# Side-chain swaps in a minibinder for an HPr domain-containing protein

The target is an HPr domain-containing protein from Planctomycetota.

Target sequence: MESAWGSTEVEWFDKFMNVGELSRMSEQTGPLRRRVTIRNRAGLHARAASLVRDTVLKHRCRVTLIKAEDPSASLNGAPRADGTSVIEMLSLGAMEGEPLIIEAEGEEAPQVLDALERLVECKFWEDDFAPESQQTFPG

Starting binder sequence: SNKLSIEYLEFNVEEDREYLEELEEEMREDDSKDPEERKILRAKYEDNKETYEKLVRILEERKNQ

This is the structural model for those sequences.
Amino acid sequence: MESAWGSTEVEWFDKFMNVGELSRMSEQTGPLRRRVTIRNRAGLHARAASLVRDTVLKHRCRVTLIKAEDPSASLNGAPRADGTSVIEMLSLGAMEGEPLIIEAEGEEAPQVLDALERLVECKFWEDDFAPESQQTFPG
Amino acid sequence: SNKLSIEYLEFNVEEDREYLEELEEEMREDDSKDPEERKILRAKYEDNKETYEKLVRILEERKNQ
């Protein structure tokens, strides 16, 4: 009587609690990814990479730039650069028109992705944006 | 196959040298009494100087191969 019902309820309750915890943990294990396209004529050159580094250092986050097109696909073997290393970012060879995946992991990952996407969209404050955007930079 | 060309490395070395000159001029012109702005500018200069020196070394190594 009591053993059949009590045992079933305890097992059911424990199982649900454990499954819920595991599900929440697995949802938080992946980094966030954002695709951008290089828009300035000089590409991801030294000055542009310095702007990326400055932006990343303002956030509690780790950032990796990956030379690839699709953030949901396997990125195995794609060239990667630490977002705080200008030399590594230069080595990507990312030129105008080329896509990059910005991968961010940490407390401020959404914020740094938004800031970096804006930086790329504004052409690193080069070319068309130098006269107007100079007064509100850095972002 | 995706390595930076010598020409692109030369471009980046020269661009970074010019940027260092801009930062040096900015530091000379900063008569302002804002210590925080001056500290930020100095840090930016030092970071870019380190990058410049590394780029020069990489360019020299590439030219010797």

Nothing here is measured: all structures and outcomes are computed predictions.

## Mutant 1: T51D and K54E

In the binder's second helix, Thr51 rests against target Val86, and Lys54 against target Ile87. Do T51D and K54E compromise predicted binding relative to the starting design?

Result: No, they improve it greatly, and this mutant becomes the parent sequence. Both contacts persist, Asp51 adds a salt bridge to target Arg53, and binder Tyr8 reaches target Leu90. The new charge pair plausibly helps, though the swaps are not tested separately.

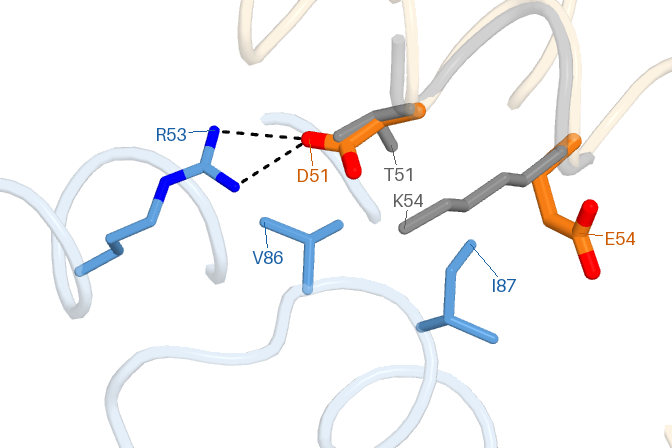
T51D and K54E beside target Arg53, Val86 and Ile87, with old side chains gray, new ones orange and target residues blue. Only one of the repeated predictions is pictured each time, with dashes for its possible hydrogen bonds; the text follows the consensus of the predictions, so the two can differ.

## Mutant 2: L4P and D51P

Binder Leu4, in a loop, touches target Leu90, while Asp51 pairs with target Arg53. Is the mutant carrying L4P and D51P predicted to bind better than the parent sequence?

Result: No, it is far poorer, with no reliable placement on the target. Proline removes the charge at position 51 and may distort the helix, but either swap could contribute.

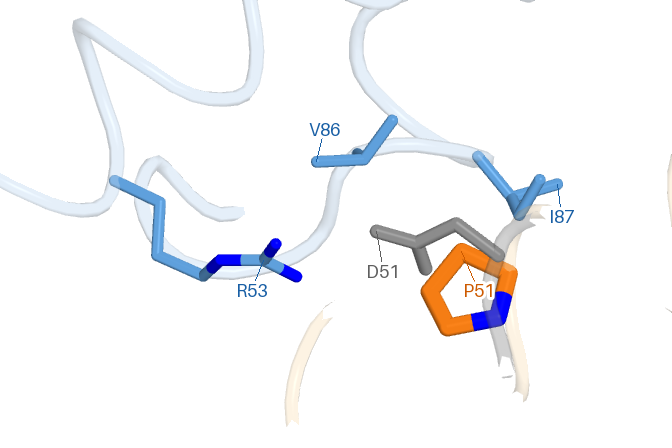
D51P, overlaid on the earlier design's pose, near target Arg53, Val86 and Ile87.

## Mutant 3: E22K and I58V

Glu22 in the binder's first helix forms a salt bridge with target Arg47; Ile58 in the second grazes target Ile87. Could E22K and I58V cost the binder some grip?

Result: Yes, the predicted grip loosens. Neither new residue holds a lasting contact. Binder Glu15 gains target Arg47, but binder Asn12 and Asn48 lose target His45 and Ser50, respectively. Repulsion between lysine and arginine is a likely factor.

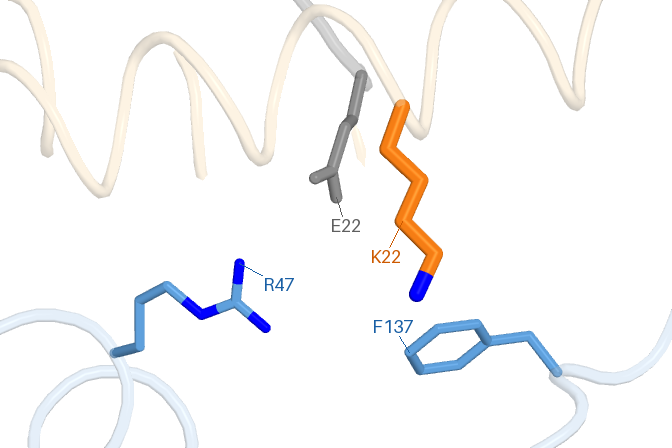
E22K with target Arg47 and Phe137.

## Mutant 4: E54F

Binder Glu54 lies against target Ile87. If E54F is introduced, does binding go down?

Result: Yes, predicted binding drops. Phe54 still touches Ile87, so the contacts leave the loss unexplained.

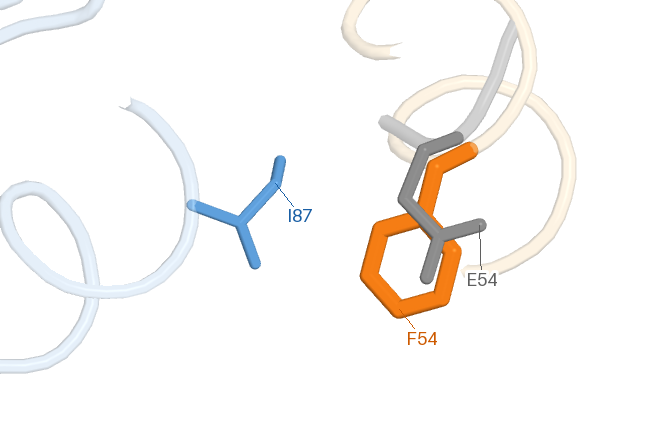
E54F beside target Ile87.

## Mutant 5: E15L

Glu15, in the binder's first helix, sits near another negative charge, target Glu126. Is E15L favourable or unfavourable for binding?

Result: Unfavourable, in the prediction. Leu15 removes the like-charge pairing and touches target His45, but its shape may suit this spot poorly.

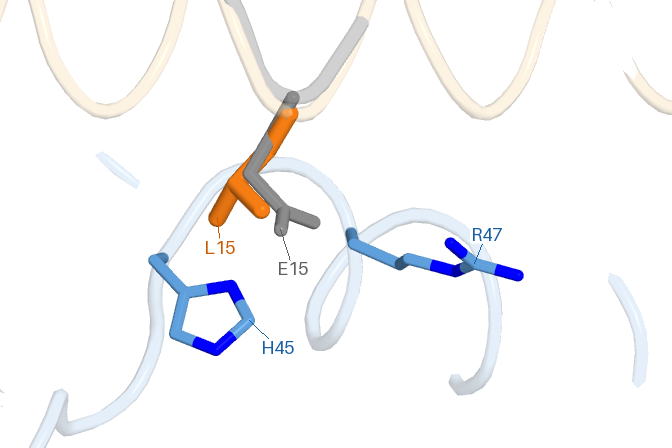
E15L near target His45 and Arg47, with the old binder overlaid on the new pose.

## Mutant 6: L4F and D51E

Binder Leu4 contacts target Leu90, and Asp51 meets target Arg53 and Val86. Do L4F and D51E compromise binding relative to the parent sequence?

Result: Yes, predicted binding suffers severely, and no dependable bound arrangement emerges. Glutamate keeps the charge, so its extra length, the bulk of Phe4, or both may be responsible.

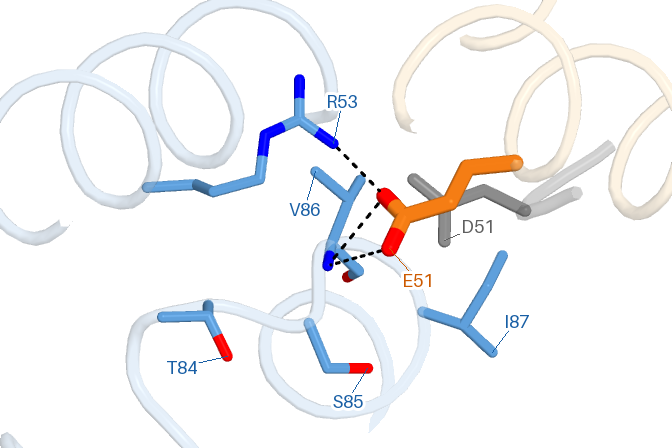
D51E among target Arg53, Thr84, Ser85, Val86 and Ile87.

## Mutant 7: E15V

Binder Glu15 still lies near target Glu126. Is the E15V mutant a better binder than the parent sequence?

Result: Yes, it is predicted to be better and becomes the parent sequence. Val15 nestles against target His45 and Arg47, while binder Tyr8 trades target Leu90 for a hydrogen bond to the backbone of target Leu44. Since leucine also removes the charge, valine's compact shape probably makes the difference.

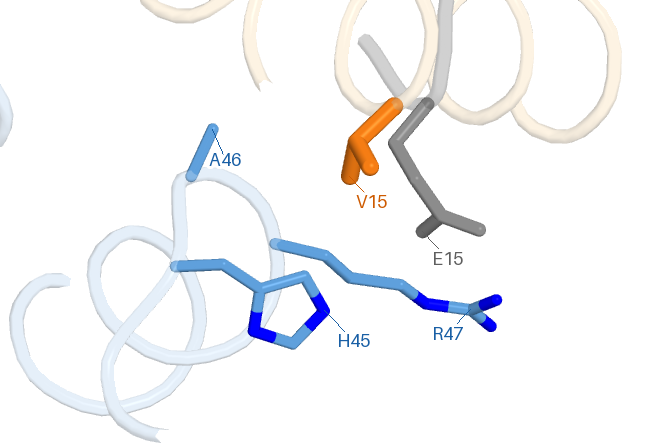
E15V beside target His45, Ala46 and Arg47.

## Mutant 8: N48Y

Asn48, in the binder's second helix, hydrogen-bonds to target Ser50. Could N48Y weaken the binder's hold?

Result: Yes, the modelled hold weakens sharply. Tyr48 touches target Ser50 and Asp54, and its hydrogen bond goes to Asp54 instead. The ring may be too large for this polar site.

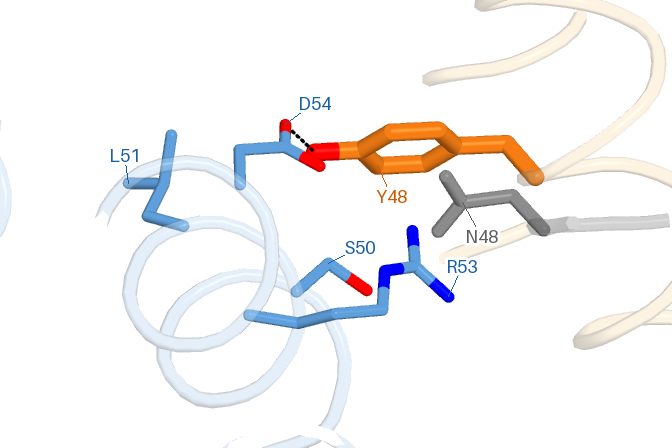
N48Y with target Ser50, Leu51, Arg53 and Asp54.

## Mutant 9: Y19H and A43I

Tyr19 in the binder's first helix leans on target Arg47; Ala43 in the second has no consistent target contact. With Y19H and A43I, does binding go down?

Result: Yes, predicted binding falls steeply. His19 retains Arg47, Ile43 finds no steady partner, and binder Tyr8 and Val15 gain target His45 and Ala46, respectively. These contacts do not account for the fall.

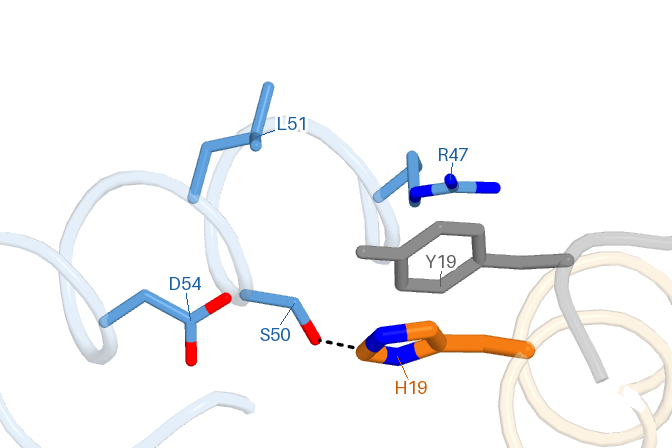
Y19H with target Arg47, Ser50, Leu51 and Asp54.

## Mutant 10: D51S

Binder Asp51 bridges to target Arg53 and touches target Val86. Is D51S favourable or unfavourable for predicted binding?

Result: Strongly unfavourable, and the binder's placement becomes uncertain. Serine cannot form the salt bridge, so this lone swap suggests that the charge pair is an anchor.

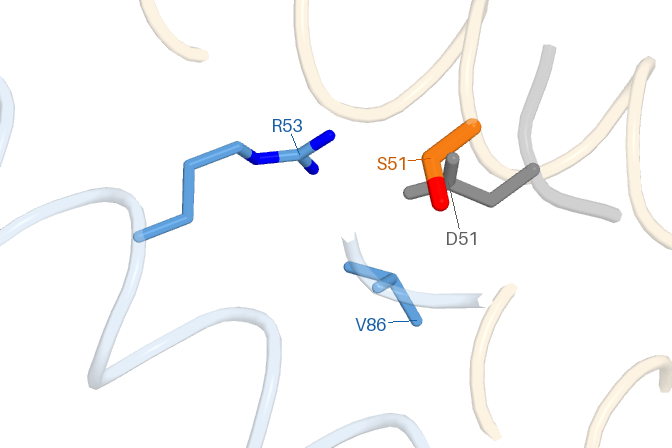
D51S beside target Arg53 and Val86.

## Mutant 11: N2V and N48D

Binder Asn2, in a loop, brushes target Pro79 and Ser91, while Asn48 hydrogen-bonds to target Ser50. Do N2V and N48D compromise predicted binding?

Result: Yes, badly. Without a trustworthy bound structure, the cause cannot be traced to either swap.

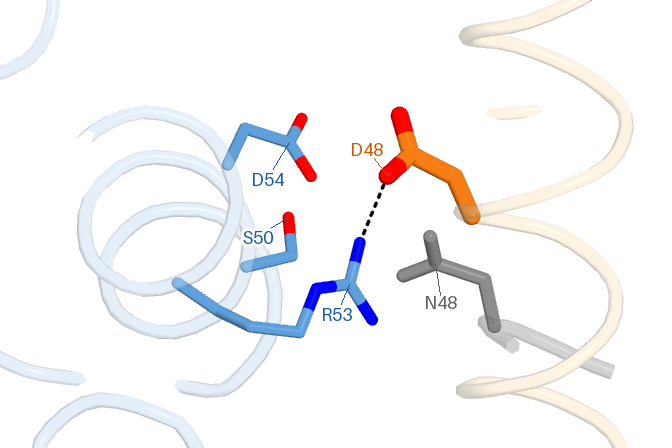
N48D near target Ser50, Arg53 and Asp54.

## Mutant 12: D16L and I58M

Asp16 in the binder's first helix touches target Ala46, and Ile58 only just reaches target Ile87. Do D16L and I58M make a better binder than the parent sequence?

Result: Yes, predicted binding improves, and this becomes the parent sequence. Leu16 keeps the Ala46 contact, and Met58 settles against Ile87. A nonpolar partner for alanine and methionine's longer reach could each help.

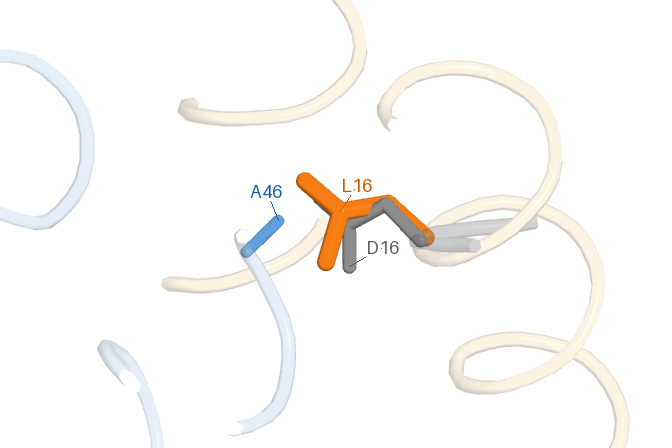
D16L beside target Ala46.

## Mutant 13: D47K

Asp47, in the binder's second helix, skims target Arg53. Could D47K cost the binder some grip?

Result: No, the predicted grip stays about the same, and the swap is not kept. Lys47 lies against target Arg53 and Leu57, while binder Phe11 loses target Ala42. These changes may offset each other.

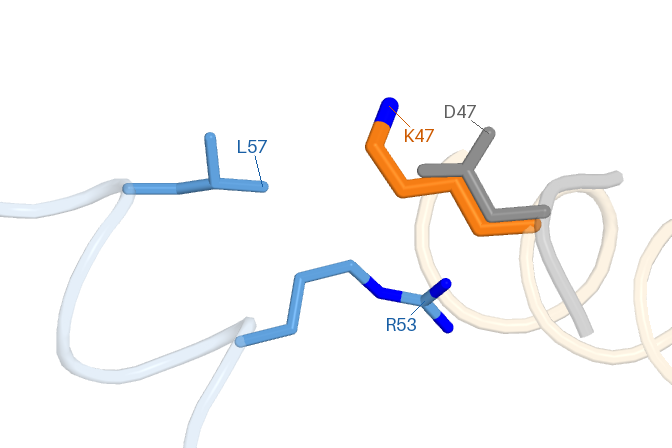
D47K with target Arg53 and Leu57.

## Mutant 14: Y8G and K44I

Tyr8 in the binder's first helix rests on target Met95; Lys44 in the second forms a salt bridge with target Asp54. If Y8G and K44I are introduced, does binding go down?

Result: Yes, it is predicted to drop. Gly8 makes no stable contact, and Ile44 touches Asp54 without pairing charges. Either loss may outweigh binder Lys3's new contacts with target Leu44, His45 and Leu90.

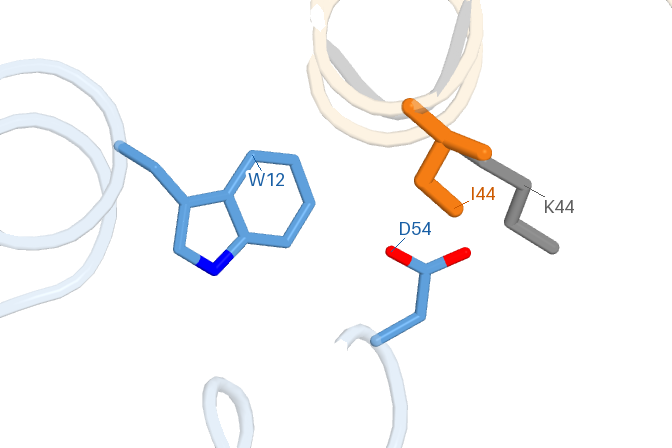
K44I with target Trp12 and Asp54, the old binder overlaid on the new pose.

## Mutant 15: Y19F and N48D

Binder Tyr19 lies on target Arg47, and Asn48 hydrogen-bonds to target Ser50. Are Y19F and N48D together favourable or unfavourable?

Result: Unfavourable for predicted binding. Asp48 keeps the hydrogen bond and gains a salt bridge to target Arg53, and binder Lys44 also bonds to Ser50. However, Phe19 merely grazes Arg47 and Ser50, and binder Glu22 loses its bridge to Arg47. The looser hold on that arginine may outweigh the gains.

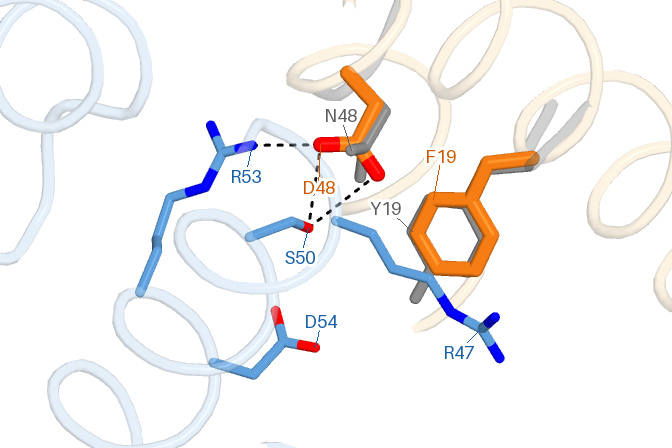
Y19F and N48D with target Arg47, Ser50, Arg53 and Asp54.

## Mutant 16: N48S and E54V

Binder Asn48 bonds to target Ser50, and Glu54 contacts target Ile87. Do N48S and E54V compromise binding relative to the parent sequence?

Result: Yes, predicted binding weakens. Val54 keeps Ile87 and binder Val15 gains target Ala46, but Ser48 scarcely reaches target Ser50 and Arg53. Serine may be too short for the hydrogen bond, though losing Glu54 could also matter.

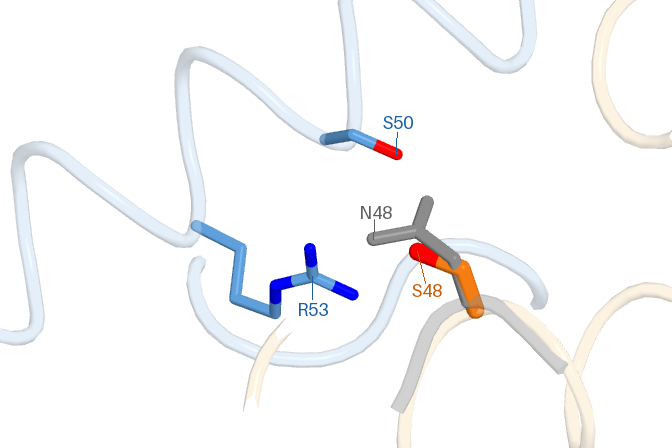
N48S near target Ser50 and Arg53.

## What this target wants from a binder

Mutant 12 is the best overall, carrying E15V, D16L, T51D, K54E and I58M. It is predicted to bind far better than the starting design, with a confidently modelled interface.

Final binder sequence: SNKLSIEYLEFNVEVLREYLEELEEEMREDDSKDPEERKILRAKYEDNKEDYEELVRMLEERKNQ

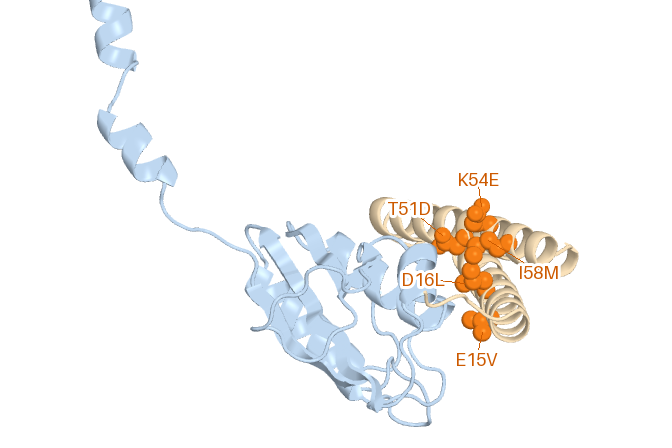
The final complex, with the target pale blue, the binder pale orange and side chains that differ from the start as orange spheres.

On the binder's second helix, the predictions favour aspartate at 51 facing target Arg53 and asparagine at 48 bonding to target Ser50. Binder Lys44 pairs with target Asp54, while binder Glu54, Leu55 and Met58 cover target Ile87.

On the first helix, they favour compact, nonpolar valine at 15, which joins binder Tyr19 and Glu22 around target Arg47. The binder's aromatic Tyr8 and Phe11 meet target Met95 and His45, respectively. Binder Asn12 hydrogen-bonds to the backbone of target Ala46, a residue that binder Leu16 also touches.

Single swaps argue against serine at 51, tyrosine at 48, leucine at 15 and phenylalanine at 54. Paired swaps suggest, less firmly, avoiding proline in the second helix, reversing the charge at 22, or replacing Tyr8, Tyr19 or Lys44. Extra contacts alone do not ensure better predicted binding.